# Side-chain preferences at a nanobody interface with KapB

The starting design was a 115-residue nanobody (VHH) that lay with its CDR1 and CDR3 loops against the sporulation phosphorelay system protein KapB.

Target sequence: MHVEFIQAKYKTGVYIGELLEKRESEQKGLMKVLAVVKHPTQGDLHQPKQSDVAYFHQRKALAEFEKTWVPLATVTLYKGEVPSYKDSLKTAWQEKYDQLSTKQTPFAQLSIQHLKELRTEYGI

Starting design: QLQLVESGGGLVQAGGSMRLSCAASRNIVLYSLGWHRQAPGKQRELVAKISGTSTDYADSVKGRFTISRDNTKNTVYLQMNSLKVEDTAVYYCAAQFLQSPFVYWGQGTQVTVSS

Predicted structure:
Amino acid sequence: MHVEFIQAKYKTGVYIGELLEKRESEQKGLMKVLAVVKHPTQGDLHQPKQSDVAYFHQRKALAEFEKTWVPLATVTLYKGEVPSYKDSLKTAWQEKYDQLSTKQTPFAQLSIQHLKELRTEYGI
Amino acid sequence: QLQLVESGGGLVQAGGSMRLSCAASRNIVLYSLGWHRQAPGKQRELVAKISGTSTDYADSVKGRFTISRDNTKNTVYLQMNSLKVEDTAVYYCAAQFLQSPFVYWGQGTQVTVSS
């Protein structure tokens, strides 16, 4: 059986996974996470990239093999090599950190603090 | 920061061959990778790009240059055959993470083709 890999978005993160189920009436698919492409943005989803919000949220990447519903509109076929979950998490974390490190904003500084805590929690 | 270190440049006779290497400081599976060059008095131009298994080449090098990558060694290569004097330039390795506008650059390696 040919396994079909997908790339999909869950909140602000982007992942590679297996599409386990589609619910077209609800426009969502059940994805089993295999790799992290883009680490989630830190902060409030309703007030993105702002630091002076009532509550600045720390946002973890989805775990390896976690099953979650993703919007079908964000699903595309993935045809590349799938990196190991740990390598992909390390890369995605580092890319987010590097991008924020070039900025001098309070949002970037606070995001970096949360990312450093997440690095410890991930063990990377 | 992703670090890129080029090697393999130098002096070569026209018609000869040369292979450039670019070592990356971390896993490159999800990166788009490429080689650019800049000749004296010219603007930097794309030479070759590899994204996944898809490759793209400047018209001036098609059929003579081949880009490849070894993800297990975090290395990208440029095989240059049938070299011409006009290929003389500093060659730069470049890497871009998917959907990021930011491009990582190496320091460059000189390639000089003599007649």

Residues are numbered sequentially along each chain, not by an antibody scheme. All structures and binding effects described here came from computation rather than measurement.

On a target helix, E95 formed a salt bridge with binder R26 and hydrogen bonds with binder Y31 and Y104. Nearby, the target strand residue V37 met binder L30, F97 and L98, while a target loop carrying E81 and P83 supported binder V29. A script chose the mutations, and each candidate was built from the running best.

## 1. N27W, F97R and Q99H

Binder N27 had grazed target D87 and T91, F97 had rested against V37, T91 and E95, and Q99 had lacked a steady partner. The binder bearing N27W, F97R and Q99H underperformed the running best in the prediction. It could not be placed reliably. Putting a charge beside the nonpolar target V37 may have been costly, but no mutation was tested alone.

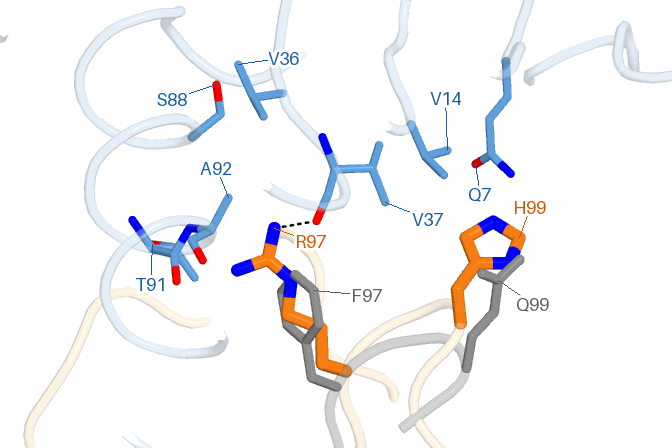
F97R and Q99H near target Q7, V37 and T91, with old side chains in gray, new ones in orange and target residues in blue. Only one of the repeated predictions is pictured each time, with dashes for its possible hydrogen bonds; some don't hold up in repeat predictions, and the text doesn't count them.

## 2. Y31M

Binder Y31 had lain against target T91 and E95, hydrogen-bonding to the latter. Against the target, the Y31M variant was predicted to perform worse than the running best. No dependable arrangement emerged. Methionine has neither ring nor hydroxyl, so it probably could not reproduce tyrosine's combination of packing and hydrogen bonding.

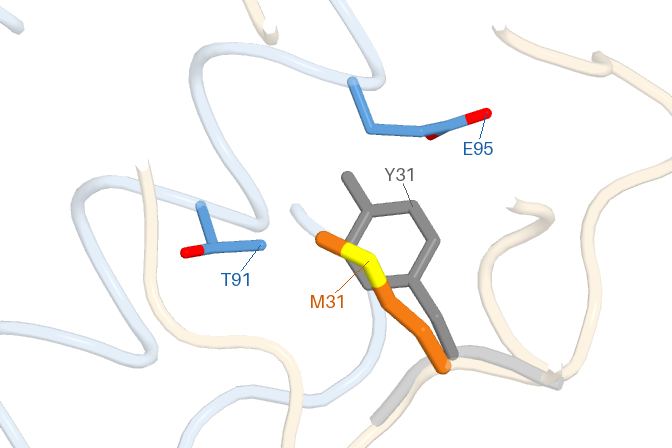
Y31M beside target T91 and E95.

## 3. N27Q, L30I and S100G

Binder L30 had packed against target V37 and P83, while N27 had brushed D87 and T91, and S100 the target's Q99. The modelled interaction suffered with N27Q, L30I and S100G. The binder's position became uncertain, leaving no contacts to explain the loss or assign it to one mutation.

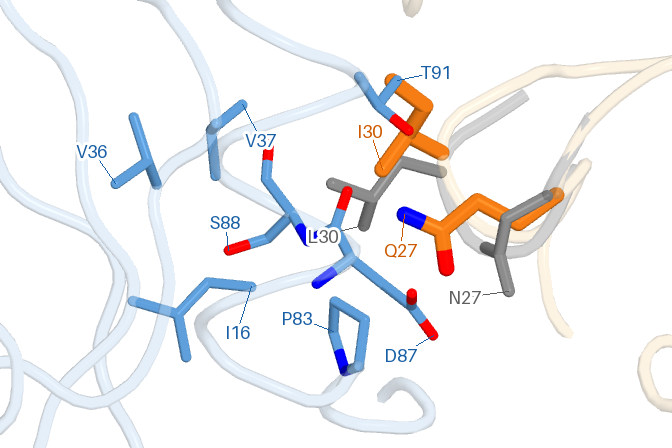
L30I and N27Q, laid onto the earlier design's pose, near target V37, P83, D87 and T91.

## 4. V29E

Binder V29 had sat against target E81 and P83. In the V29E variant, the predicted interaction was roughly preserved. E29 found no steady partner, perhaps repelled by target E81, and the binder shifted. Its L30 exchanged target V37 for D87, F97 reached A92, and Q99 reached Y78, while hydrogen bonds from binder N71 to E81 and Y104 to D98 disappeared. Gains and losses apparently cancelled, and the starting design remained the running best.

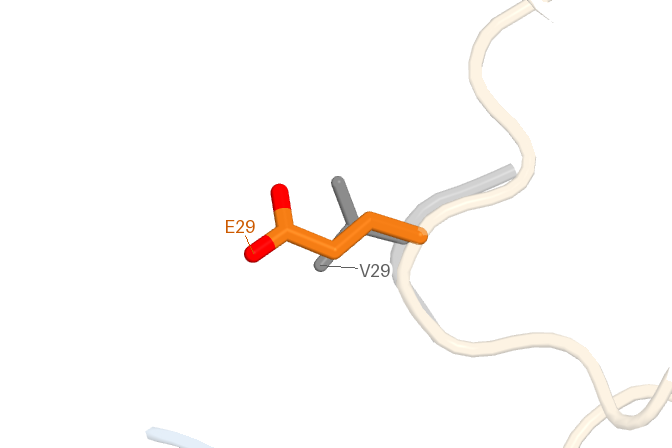
V29E, with the old binder laid onto the new pose and no target residue close enough to be drawn.

## 5. F97Y, L98I and Y104R

In CDR3, F97 had contacted target V37, T91 and E95, L98 had leaned on V37, and Y104 had hydrogen-bonded to E95 and D98. The binder bearing F97Y, L98I and Y104R was predicted to outperform the running best by a wide margin, and all three mutations were carried forward.

Y97 still lay against target T91 and E95 but added a hydrogen bond to the backbone of V37. R104 formed a salt bridge with target E95, I98 only skimmed Q7 and V37, and binder Q1 settled against D98. The added hydroxyl and a positive charge facing an acidic helix were both plausible contributors, although their effects were not separated.

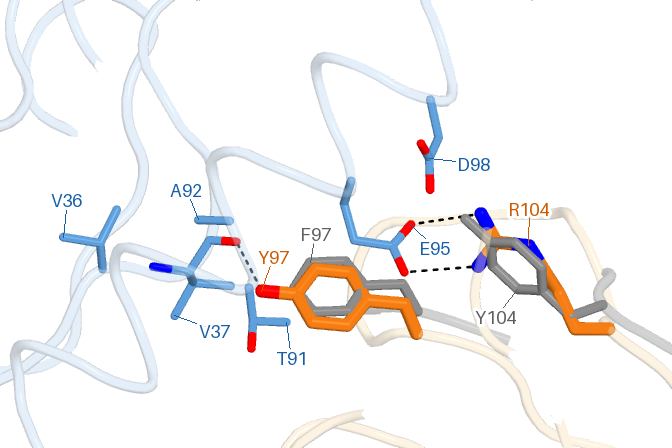
F97Y and Y104R near target V37, T91, E95 and D98.

## 6. R26K, V29T and Y31W

Binder R26 had touched target Q94 and formed salt bridges with E95 and D98, V29 had met E81 and P83, and Y31 had engaged T91 and E95. The variant with R26K, V29T and Y31W performed far worse than the running best in the computation. Its placement was unresolved. Altering two partners of target E95 together may have disrupted the polar network there.

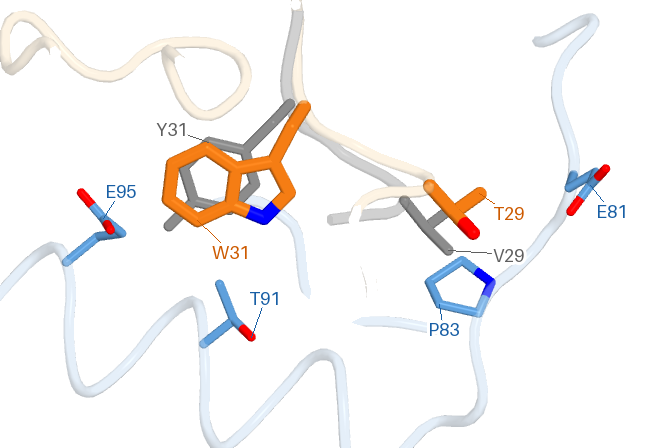
V29T and Y31W with target E81, P83, T91 and E95.

## 7. Q99N

In the running best, binder Q99 had rested on target V37. The predicted interaction between the target and the Q99N variant benefited, and the mutation was kept. The shorter N99 made only glancing contact with target Q7. It may have eased crowding near V37, but the contacts did not explain the gain.

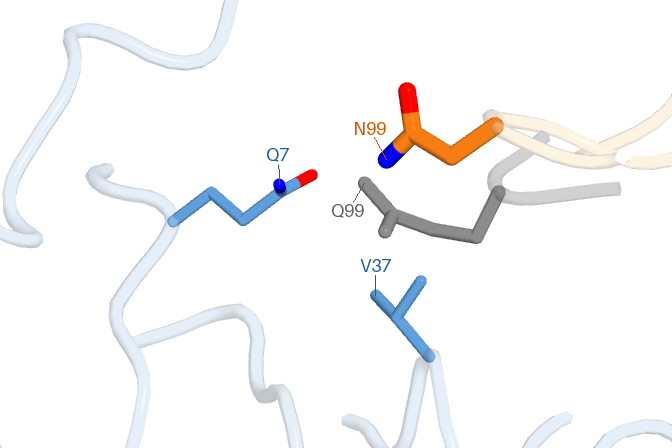
Q99N near target Q7 and V37.

## 8. V29I, Y31R and Y97R

Binder V29 had adjoined target E81 and P83, while Y31 and Y97 had packed on the helix and hydrogen-bonded to E95 and the V37 backbone, respectively. With V29I, Y31R and Y97R, the computed interaction was greatly weakened. No credible complex was obtained. Although the helix was acidic, flexible arginines seemed poor substitutes for the fitted rings.

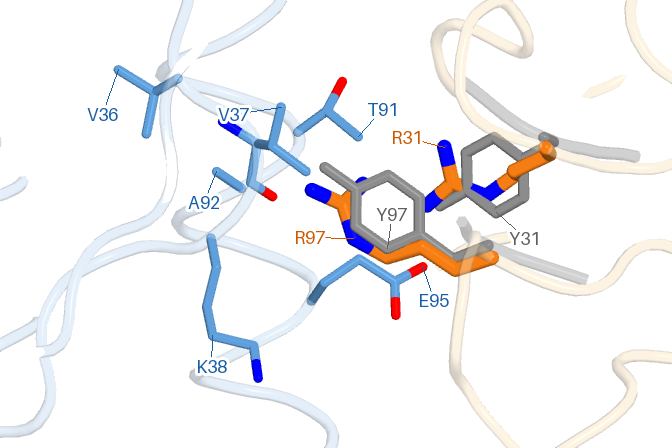
Y97R and Y31R, laid onto the earlier design's pose, near target V37, K38, T91 and E95.

## 9. L30F, S51K and R104Y

Binder L30 had touched target V37 and P83, S51 in CDR2 had made no lasting contact, and R104 had paired with E95. The binder bearing L30F, S51K and R104Y was predicted to perform much like the running best and was not adopted.

F30 additionally reached target I16 and Y78, K51 stayed unengaged, Y104 restored hydrogen bonds to E95 and D98, and binder R26 gained one to Q94. Broader packing may have offset the lost salt bridge, or each mutation may have mattered little.

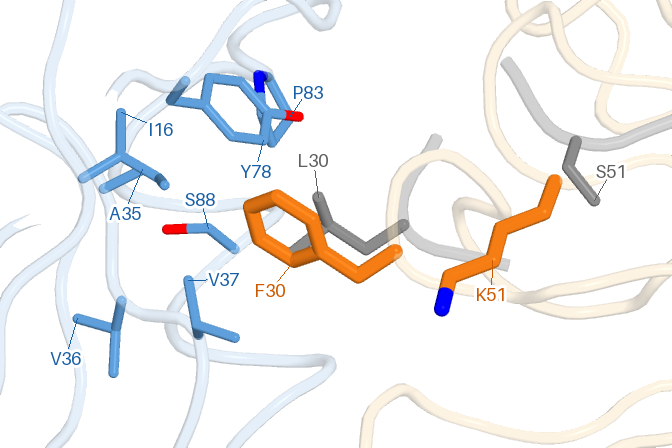
L30F and S51K, shown with target I16, V37, Y78 and P83.

## 10. N27G

Binder N27 had packed against target D87. Against the target, the N27G variant was predicted to perform worse than the running best. G27 merely grazed target T91. Removing the side chain probably sacrificed a useful contact and may also have loosened CDR1.

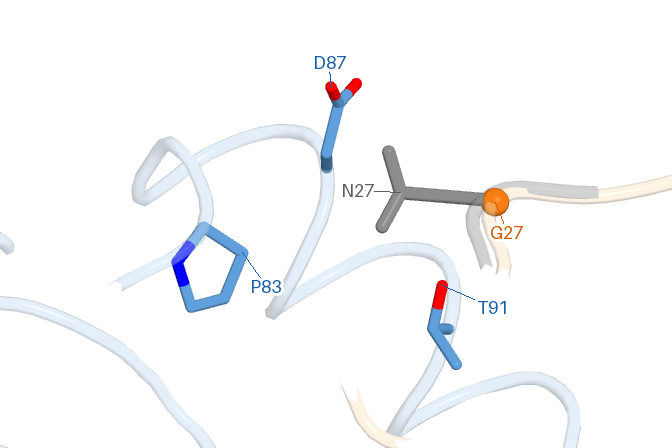
N27G near target P83, D87 and T91.

## 11. Y31S, Y97L and R104K

Binder Y31, Y97 and R104 had all converged on target E95, with Y97 also bonded to the V37 backbone. The modelled interaction suffered severely with Y31S, Y97L and R104K. The binder had no well-defined position. Since lysine retained the positive charge, losing the tyrosines was the likelier cause, though this was not isolated.

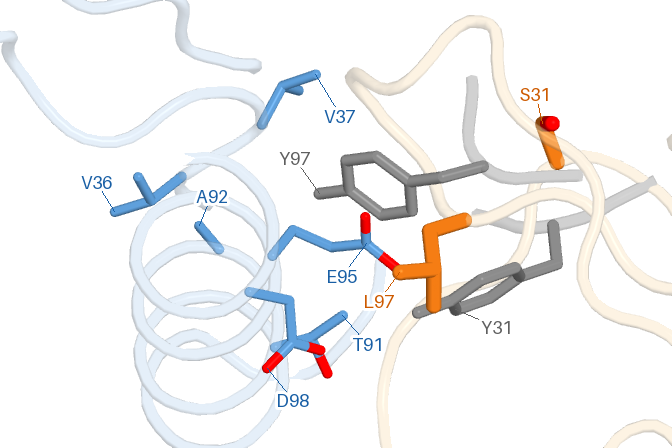
Y97L and Y31S, laid onto the earlier design's pose, near target V37, T91 and E95.

## 12. Y31R

Binder Y31 had set its ring against target T91 and E95 and hydrogen-bonded to E95. In the Y31R variant, the predicted interaction was sharply weakened. No trustworthy pose was found. This single mutation suggested that a charge complementary to target E95 could not replace tyrosine's shape and hydrogen-bond geometry.

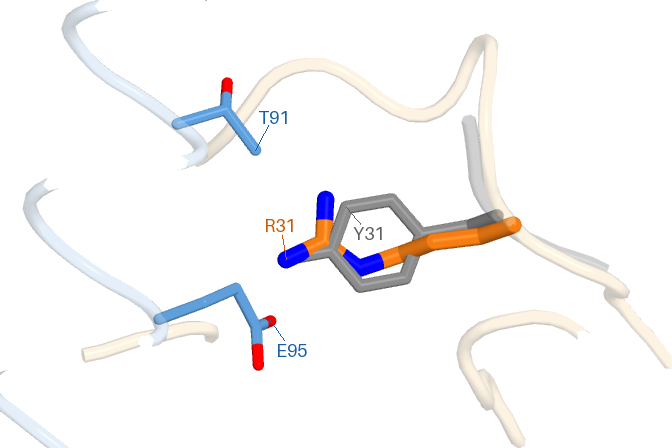
Y31R, laid onto the earlier design's pose, beside target T91 and E95.

## 13. V29T

Binder V29 had leaned on the target loop at E81 and P83. The binder bearing V29T outperformed the running best in the prediction and replaced it. T29 kept the same partners, and binder R26 gained a hydrogen bond to target Q94. Threonine resembles valine in shape but is more polar, which may have suited the acidic E81. The result also suggested that candidate 6 had suffered from its other mutations.

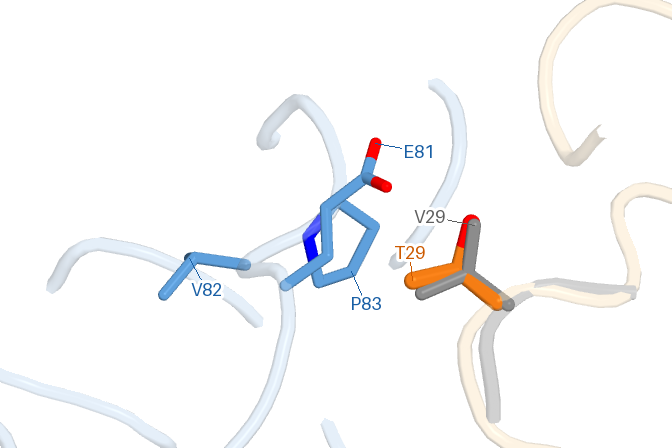
V29T beside target E81, V82 and P83.

## 14. Y31W

Binder Y31 had contacted target T91 and hydrogen-bonded to E95. The Y31W variant was computed to perform far worse against the target than the running best. W31 packed against both residues without the hydrogen bond, and binder R26 lost its hydrogen bond to target Q94 and its salt bridge to D98. An aromatic ring alone appeared insufficient, and the larger one may have disturbed its neighbours.

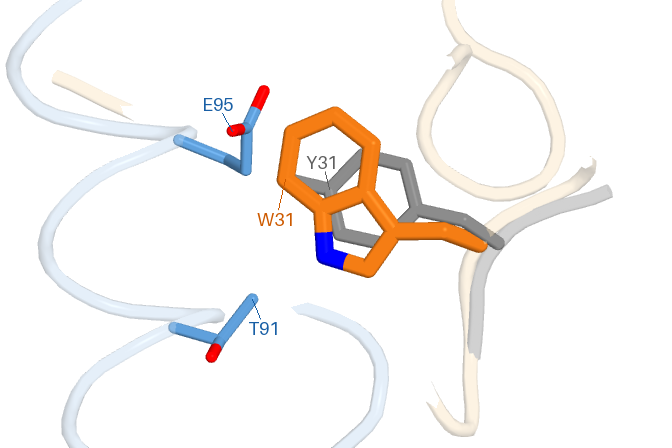
Y31W beside target T91 and E95.

## 15. T29I

Binder T29 had rested against target E81 and P83. The predicted interaction between the target and the T29I variant suffered. I29 touched the same residues, so the contacts offered no explanation. A preference for a small, polar side chain was plausible, since isoleucine added bulk and removed the hydroxyl.

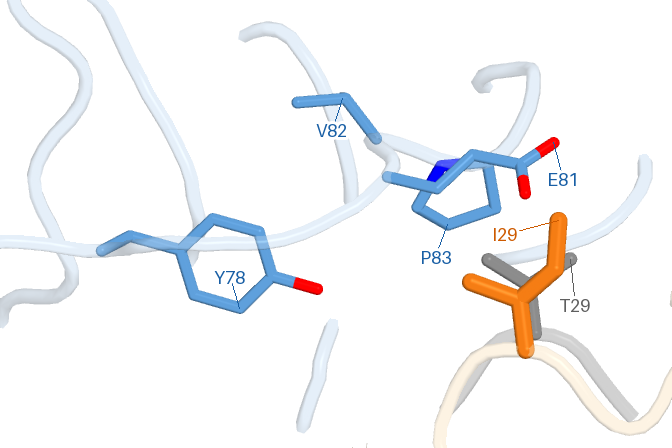
T29I near target Y78, E81 and P83.

## 16. L30V, Y31G and Y97K

Binder L30 had met target V37, Y78 and P83, Y31 had engaged T91 and E95, and Y97 had linked those helix residues to the V37 backbone. With L30V, Y31G and Y97K, the modelled interaction was greatly weakened. The complex could not be modelled with confidence, probably because the mutations together removed much of the central packing and hydrogen bonding.

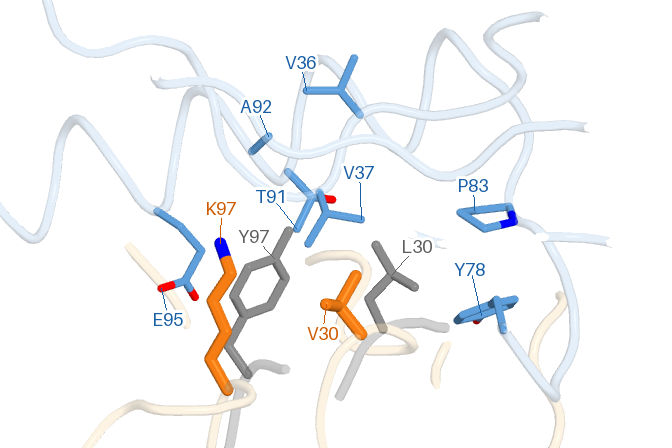
L30V and Y97K, laid onto the earlier design's pose, near target V37, Y78, P83, T91 and E95.

## The resulting design and the target's preferences

Candidate 13 was the overall best, carrying V29T, F97Y, L98I, Q99N and Y104R. It was predicted to perform far better than the starting design, and its interface was modelled with confidence.

Final design: QLQLVESGGGLVQAGGSMRLSCAASRNITLYSLGWHRQAPGKQRELVAKISGTSTDYADSVKGRFTISRDNTKNTVYLQMNSLKVEDTAVYYCAAQYINSPFVRWGQGTQVTVSS

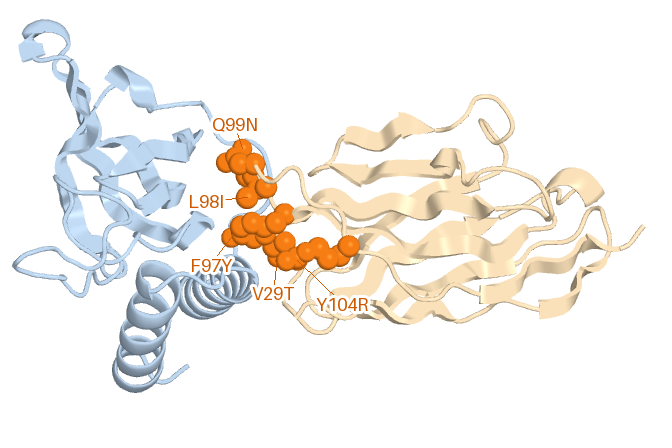
The whole final complex, with the target in pale blue, the binder in pale orange and side chains that differ from the start as orange spheres.

The predictions favored a binder centred on two tyrosines, both packed against target T91: Y31, hydrogen-bonded to E95, and Y97, hydrogen-bonded to the V37 backbone. The evidence was strongest for Y31, where methionine, arginine and tryptophan were each detrimental alone. Position 97 changed only alongside other mutations.

Around this centre, binder R26 and R104 paired with target E95 and D98, although tyrosine at 104 was tolerated in one combination. Binder position 30 suited a sizeable hydrophobic residue, leucine or possibly phenylalanine, against target V37, Y78 and P83. At the edges, the predictions favored compact polar side chains: asparagine at 27 beside target D87, threonine at 29 beside E81, and asparagine at 99.

They disfavored glycine at binder position 27, isoleucine in place of threonine at 29, and every candidate that replaced Y31 or removed the ring at 97. Positive charge appeared to suit the acidic helix when it accompanied the tyrosines, but not when it replaced them.